Side-chain swaps in an antibody against a tautomerase-like protein

The target is a 4-oxalocrotonate tautomerase-like domain-containing protein from Pseudomonadota.

Target sequence: MPIINISVTGQPEPELSAKVAAKVSDLTQSHLRKDPSVTAVVVSYVDPRHWFAGGKSLASQQASSFWLDIKVVDGTNTKQELGAYIEAIFASFEDILGTVHPESYVLVHEVPAAAYGYGGKTQEFRYISGRLAVT

Starting antibody Fv, with its heavy (H:) and light (L:) chains each numbered sequentially: VH: QITLKESGPTLVKPTQTLTLTCTFSGFSLSAGAKRVSWIRQPPGKALEWLALILYNDKKENNPSLKSRLTVTKDTSKNQVVLTMTNMDPVDTATYYCARSLFENYLHYWGQGTLVTVSS VL: DIQMTQSPSSLSTSVGDRVTITCRASQGISKELAWYQQKPGKAPKLLIYEASNLKSGVASRFSGSGSGTDFTFTISSLQPEDVATYFCQQAKEIPPTFGQGTKLEIK

Modelled complex:
């Protein structure tokens, strides 16, 4: 279902990656109603000397940041759900990382079901197959 | 590889001020190191948390020792410094610095340095 | 401050045996508990955080469970290298506080 790519300032830390992935999966479930068991999360780390916000490196600002890119099937979430999700994600990263730069982004991509899939099947195929299996 | 190392005197006299330095490698405080804590362990006794400092200079001290403790950081040297005033023989312990990635868990520890307080 | 009480204070058992250590908090801490291993002359090593989550690189024979005030640490099959002192620590509030430790030995 959702594909989530997260970039975080710092160095690779498995326990921090696990904490972030768990929290983001929970919020993706509670706000966007997506099943965690089929939610993919990738956490990447970027040296703050190579990350710029407002023309200055995050290292020079002594700041943390994140950005989160999520892909969901088109037409499955309302504007209100997306707004609440974006707010909750930002608040959760502030809790986990401490103060984060205000220019930390959440991008929600709504993707056609025919152009998106996992396990070698499109989401459109899975929807149709599910409808056909109901007796 | 992430490491922390404590350095400072191993012997101090009663009433003197102890200064210990924690030096990091494999990460940078400017790279969002969450928390660095100081913990001590008297010989054969339980661990006692002393203080912490966050990357944004927020600090907390153990209330039982708060007037004796000062913690500072030097981001350019990847160092955190603990100062403890009015040392007494009961303060004899191994002193550790430790890093938390999140919350109050101590994910990485230095090797520790034994500080003996005696005449 | 939240007081942490461990039981037993020491334990002697055989290689291959199941080991169980308990920890009780003086008030509710949800799942905000850690377990550490400390070998003689060494610093503590984090094994388990959030009551049940294994730290990366920790052997799967170690496990933790519990919530609220009562917590359990288990070694499913004791190995010779597991001889150490084990500590619990509450992570809910400052100051974080530690149990007195459980010294584990092999018969």
């Amino acid at each position: 279902m959702p594909i989530i790519n997260i970039s975080v300032t710092g160095q690779p830390e498995p326990e921090l990656s696990a904490k972030v992935a768990a929290k983001v999966s929970d919020l993706t479930q509670s706000h966007l109603r997506k099943d965690p068991s089929v939610t993919a999360v990738v956490v990447s780390y970027v040296d703050p000397r190579h990350w710029f916000a407002g023309g200055k490196s995050l290292a020079s600002q002594q700041a943390s940041s994140f950005w989160l890119d999520i892909k969901v099937v088109d037409g499955t979430n309302t504007k209100q759900e997306l707004g609440a999700y974006i707010e909750a994600i930002f608040a959760s990263f502030e809790d986990i990382l401490g103060t984060v730069h205000p220019e930390s982004y959440v991008l929600v991509h709504e993707v056609p079901a025919a152009a998106y899939g996992y396990g070698g099947k499109t989401q459109e195929f899975r929807y149709i197959s599910g409808r056909l299996a109901v007796t | 590889q992430i490491t922390l190392k404590e350095s400072g005197p191993t012997l101090v006299k009663p009433t003197q001020t102890l200064t210990l330095t924690c030096t990091f490698s494999g990460f940078s405080l400017s790279a969002g190191a969450k928390r660095v804590s100081w913990i001590r362990q008297p010989p054969g006794k339980a661990l006692e948390w002393l203080a912490l400092i966050l990357y944004n200079d927020k600090k907390e001290n153990n209330p039982s020792l708060k007037s004796r403790l000062t913690v500072t950081k030097d981001t350019s040297k990847n160092q955190v410094v603990l100062t403890m005033t009015n040392m007494d023989p009961v303060d004899t312990a191994t002193y550790y610095c430790a890093r938390s990635l999140f919350e109050n868990y101590l994910h990485y520890w230095g090797q520790g340095t034994l500080v003996t307080v005696s005449s | 401050d939240i007081q942490m009480t461990q039981s037993p204070s020491s334990l002697s058992t055989s290689v291959g045996d199941r080991v169980t250590i308990t920890c009780r908090a003086s008030q509710g801490i949800s799942k905000e508990l850690a377990w550490y291993q400390q070998k003689p002359g060494k610093a503590p090593k984090l094994l388990i955080y959030e009551a049940s989550n294994l730290k990366s690189g920790v052997a799967s024979r170690f496990s933790g469970s519990g919530s609220g005030t009562d917590f359990t640490f288990t070694i499913s099959s004791l190995q010779p290298e597991d001889v150490a002192t084990y500590f619990c620590q509450q992570a809910k509030e400052i100051p974080p506080t530690f149990g007195q430790g459980t010294k584990l030995e092999i018969k």

All structures and binding effects described here are computed predictions, not measurements.

1. The swaps H:L101N and L:K55S together rank far worse than the starting design, which remains the incumbent. In that design, H:Leu101 in CDR-H3 rests against target Glu13, and L:Lys55 in CDR-L2 against target Glu15. The variant cannot be placed on the target with confidence. Losing a nonpolar side chain or a positive charge beside a glutamate could each be costly, but the pairing hides which matters more.

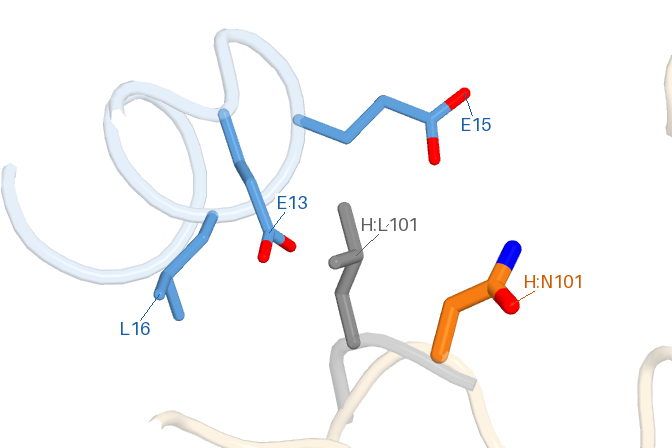
H:L101N is shown with the old side chain in gray, the new one in orange, and target Glu13, Glu15 and Leu16 in blue. Dashes in these pictures mark polar contacts in a single prediction; the text counts only contacts that most of the models share.

2. With H:Y55H and H:L101I, the antibody is expected to be a stronger binder, and it becomes the incumbent. In CDR-H2, H:Tyr55 hydrogen-bonds to the backbone of target Thr99, whereas the smaller histidine bonds to target Ser64 and lies against Ala63. At H:101, contact moves from target Glu13 to Glu15 and Leu16, giving the isoleucine a nonpolar partner. Elsewhere, H:Lys34 gains a salt bridge to target Glu13 and H:Tyr108 a hydrogen bond to Glu15, although some packing on Glu15 is lost. Either swap, or both, may supply the benefit.

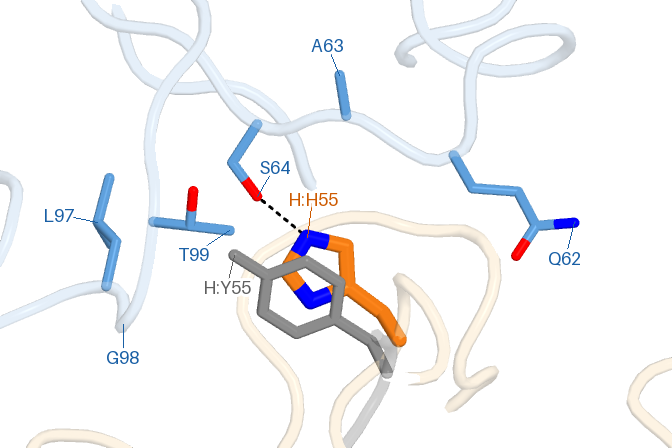
H:Y55H is shown with target Gln62 to Ser64 and Leu97 to Thr99.

3. The pair H:L54V and H:N56S is predicted to diminish binding and is dropped. In the incumbent's CDR-H2, H:Leu54 lies on target Gly98, while H:Asn56 grazes target Gln62 and Thr99. Neither replacement keeps a consistent contact. Each is shorter than the residue it replaces, so the loop probably loses some of its reach.

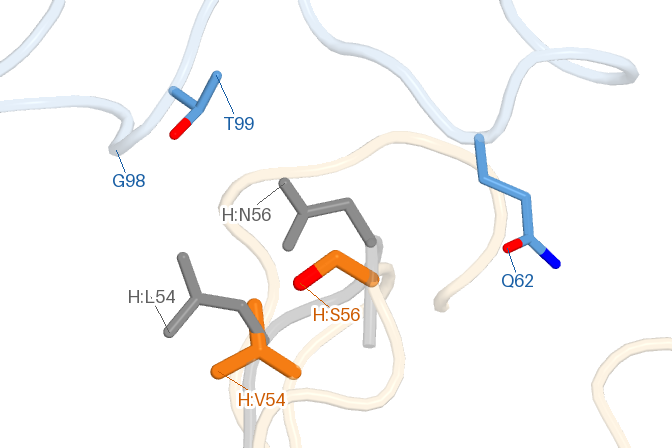
H:L54V and H:N56S appear beside target Gln62, Gly98 and Thr99.

4. Combining H:H55Q with H:I101W is computed to be strongly unfavorable, and the incumbent stands. No reliable complex emerges to compare with the contacts of H:His55 on target Ala63 and Ser64, or of H:Ile101 on target Glu15 and Leu16. Tryptophan may be too bulky for the isoleucine's site, and flexible glutamine may be a poor substitute for the histidine ring.

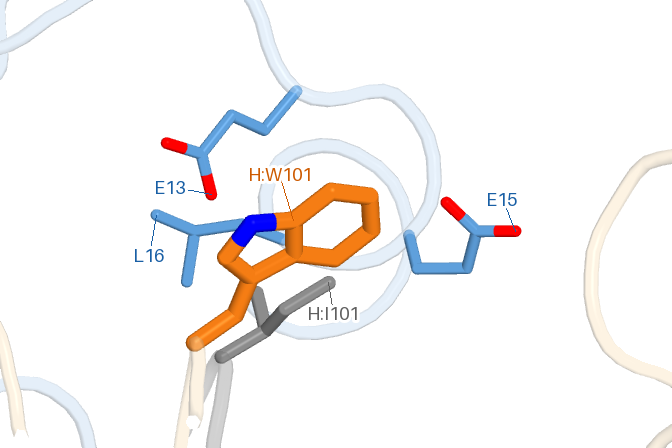
H:I101W is drawn with target Glu13, Glu15 and Leu16.

5. The variant carrying H:L54T and H:F102Y is far inferior by the score and is set aside. In the incumbent, H:Leu54 covers target Gly98, and H:Phe102 in CDR-H3 sits among target Leu16, Lys19 and Ile96. The variant's binding position is uncertain. Tyrosine would bring a hydroxyl into largely nonpolar surroundings, while threonine shortens H:54 much as valine does, so both swaps are suspect.

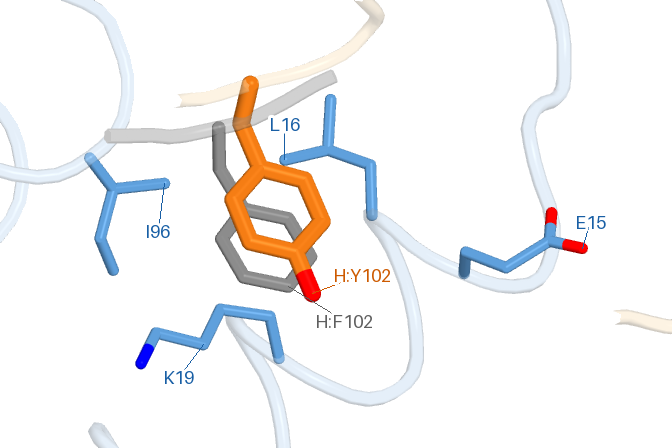
H:F102Y is shown with target Glu15, Leu16, Lys19 and Ile96.

6. Introducing H:H55Y and H:I101E is predicted to diminish binding sharply, so neither is kept. The swaps remove the histidine that bonds to target Ser64 and the isoleucine that meets target Glu15 and Leu16, and no dependable arrangement results. Because the starting design accommodates H:Tyr55, suspicion falls more on the new glutamate, which would bring negative charge close to target Glu13 and Glu15. The trial does not isolate it, however.

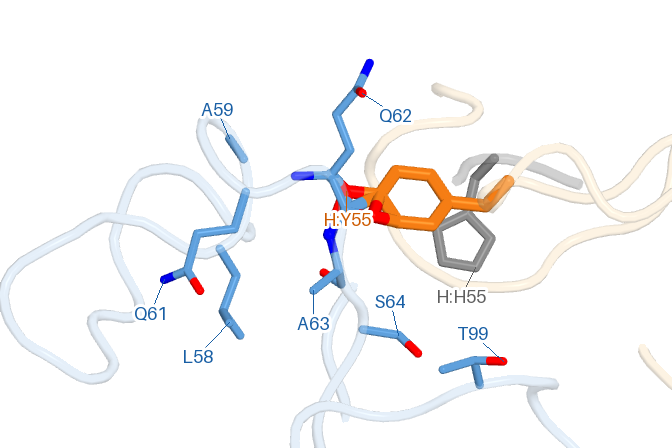
H:H55Y appears with target residues including Gln62, Ala63, Ser64 and Thr99.

7. Together, H:A31T and H:E60D are computed to be favorable, and both enter the incumbent. In CDR-H1, H:Ala31 only brushes target Thr9 to Gln11 and Pro48, whereas threonine makes a hydrogen bond with target Gly10. That bond joins two backbones, so any help from the side chain is presumably indirect, perhaps through the loop's shape. H:Asn56 also settles against target Gln62. Neither glutamate nor aspartate at H:60 in CDR-H2 holds a target contact, but an indirect contribution cannot be excluded.

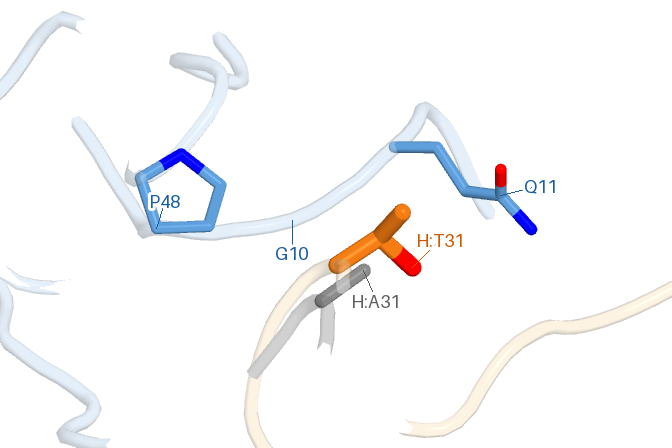
H:A31T is drawn beside target Gly10, Gln11 and Pro48.

8. With H:H55Q and H:F102D, the design is expected to be a much weaker binder and is discarded. The incumbent uses H:His55 to bond to target Ser64 and H:Phe102 to cover target Leu16, Lys19 and Ile96, while the variant finds no convincing placement. Aspartate might in principle pair with that lysine, but it cannot replace the ring's broad nonpolar surface. Glutamine at H:55 again comes with another swap, leaving its own effect unknown.

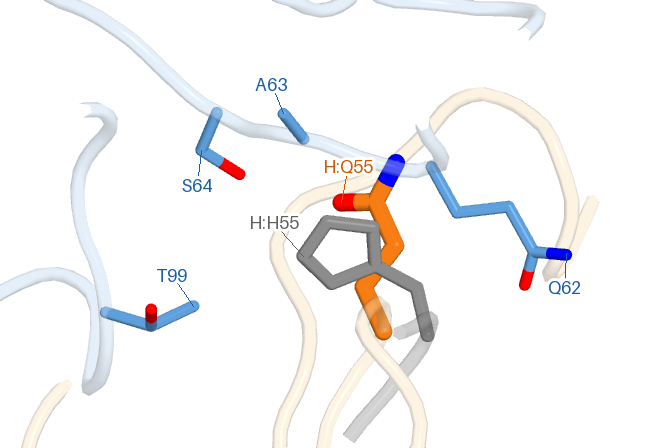
H:H55Q is laid onto the earlier design's pose, with target Gln62, Ala63, Ser64 and Thr99.

9. The combination of H:S30Y and H:Y108R ranks far worse, leaving the incumbent in place. In CDR-H1, H:Ser30 skims target Pro48, and tyrosine makes similarly faint contact with target Ala59, Gln62 and Ala63. In CDR-H3, H:Tyr108 both leans on and hydrogen-bonds to target Glu15, but arginine finds no lasting partner despite its complementary charge. H:Leu54 also loses target Gly98 and Thr99, suggesting a wider shift of the interface.

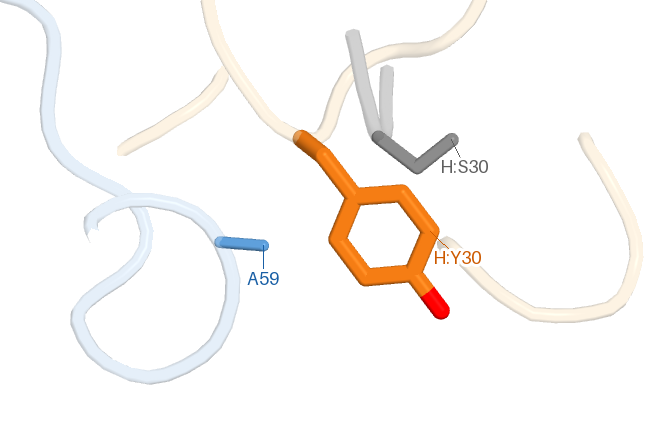
H:S30Y is shown near target Ala59.

10. Pairing H:K34N with H:Y108R is computed to be strongly unfavorable, and neither is carried forward. H:Lys34 in CDR-H1 now has only marginal contact with target Glu13, and asparagine makes no stable contact. Arginine again fails to take over the hold of H:Tyr108 on target Glu15, and the bond between H:Thr31 and target Gly10 disappears. Two large losses sharing H:Y108R implicate that swap, though it is not tested alone.

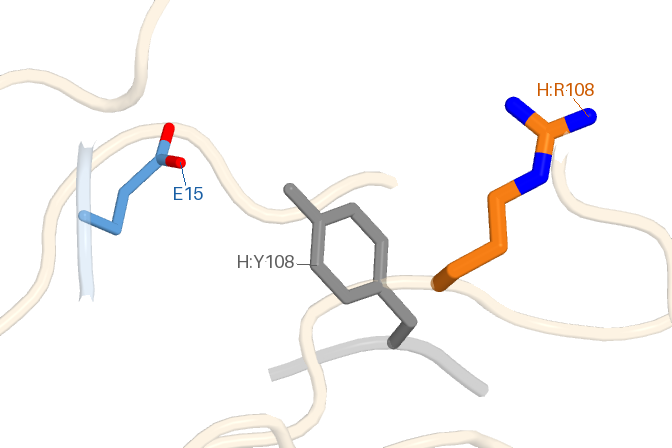
H:Y108R is drawn with target Glu15.

11. The single swap L:K55R is predicted to boost binding and joins the incumbent. L:Lys55 already forms a salt bridge with target Glu15, and arginine keeps it while also packing against that residue. Its longer side chain and flat guanidinium group plausibly fit the glutamate more closely. The gain comes even though H:Ala33 and H:His55 lose their hydrogen bonds to target Ser64.

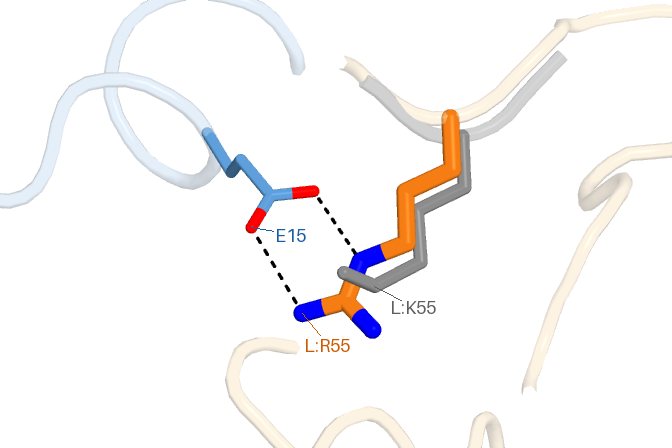
L:K55R appears beside target Glu15.

12. The design with H:I101R and L:R55K is far inferior by the score, so the incumbent is retained. It gives up the isoleucine on target Glu15 and Leu16 and the arginine on Glu15, and its own contacts cannot be assigned reliably. Returning to lysine undoes the previous gain. The size of the loss suggests that arginine also suits H:101 poorly, perhaps being too long and polar beside target Leu16, even with glutamates nearby.

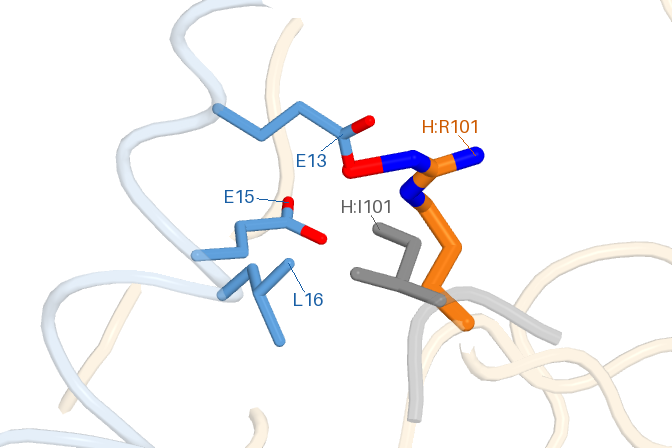
H:I101R is shown with target Glu13, Glu15 and Leu16.

13. Making H:H55S and L:R55K gives what is expected to be a much weaker binder, and both are rejected. In the incumbent, H:His55 hydrogen-bonds to the backbone of target Gln62, a residue that serine scarcely reaches. Lysine at L:55 keeps both the salt bridge and the packing on target Glu15 here. The shortened H:55 side chain therefore probably adds to the cost of losing arginine.

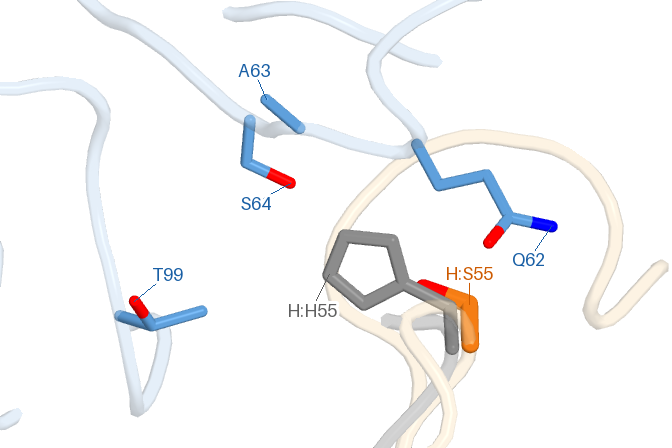
H:H55S is drawn with target Gln62, Ala63, Ser64 and Thr99.

14. On its own, H:F102I is predicted to diminish binding greatly and is not adopted. H:Phe102 spans target Glu15, Leu16, Lys19 and Ile96, whereas the isoleucine variant yields no trustworthy complex. This trial isolates the position and shows that nonpolar character alone is insufficient. The flat aromatic ring probably fills the site in a way that a smaller, branched side chain cannot.

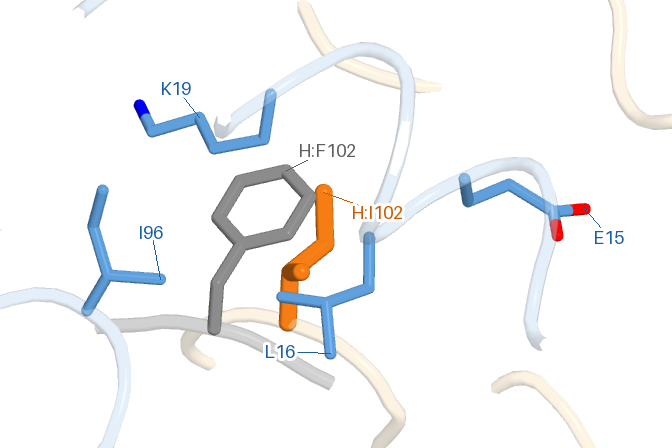
H:F102I appears with target Glu15, Leu16, Lys19 and Ile96.

15. The swap H:R35I ranks about the same as the incumbent, which keeps its arginine. H:Arg35 in CDR-H1 lightly touches target Asp95 to Gly98, and isoleucine does much the same along Ile96 to Gly98. Such loose contact may explain why a large change in chemistry has so little effect.

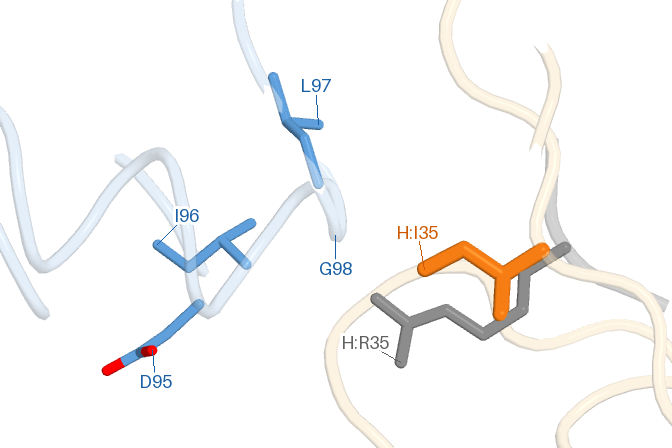
H:R35I is shown beside target Asp95, Ile96, Leu97 and Gly98.

The best design overall is the incumbent from trial 11, carrying H:A31T, H:Y55H, H:E60D, H:L101I and L:K55R. It ranks far better than the starting antibody, and its interface is predicted with confidence.

Final sequence: VH: QITLKESGPTLVKPTQTLTLTCTFSGFSLSTGAKRVSWIRQPPGKALEWLALILHNDKKDNNPSLKSRLTVTKDTSKNQVVLTMTNMDPVDTATYYCARSIFENYLHYWGQGTLVTVSS VL: DIQMTQSPSSLSTSVGDRVTITCRASQGISKELAWYQQKPGKAPKLLIYEASNLRSGVASRFSGSGSGTDFTFTISSLQPEDVATYFCQQAKEIPPTFGQGTKLEIK

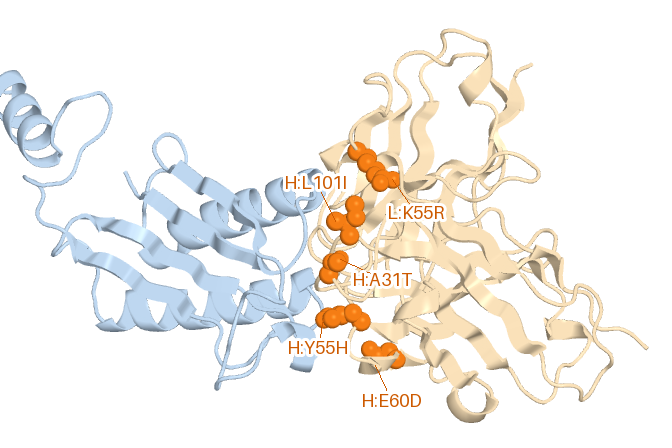
The whole final complex is shown with the target in pale blue, the binder in pale orange, and side chains that differ from the start as orange spheres.

Against this target, the predictions favor a nonpolar center in CDR-H3, with H:Phe102 on target Leu16, Lys19 and Ile96, and H:Ile101 on target Glu15 and Leu16. Complementary charges surround it: L:Arg55, preferred over lysine, pairs with target Glu15, H:Arg99 with target Glu13, and H:Glu103 and L:Glu50 with target Lys19. The last three binder residues are untested by swaps. In CDR-H2, the favored side chains have enough reach to meet the target's loops, with H:Leu54 on target Gly98 and Thr99, and H:His55 and H:Asn56 on target Gln62. H:Thr31 lies against target Gln11, while H:35 appears tolerant.

The clearest change to avoid is replacing H:Phe102 with isoleucine. On the less direct evidence of paired swaps, the predictions also disfavor added polarity at H:102, polar, charged or very bulky residues at H:101, shorter side chains at H:54 to H:56, glutamine at H:55, and arginine in place of H:Tyr108.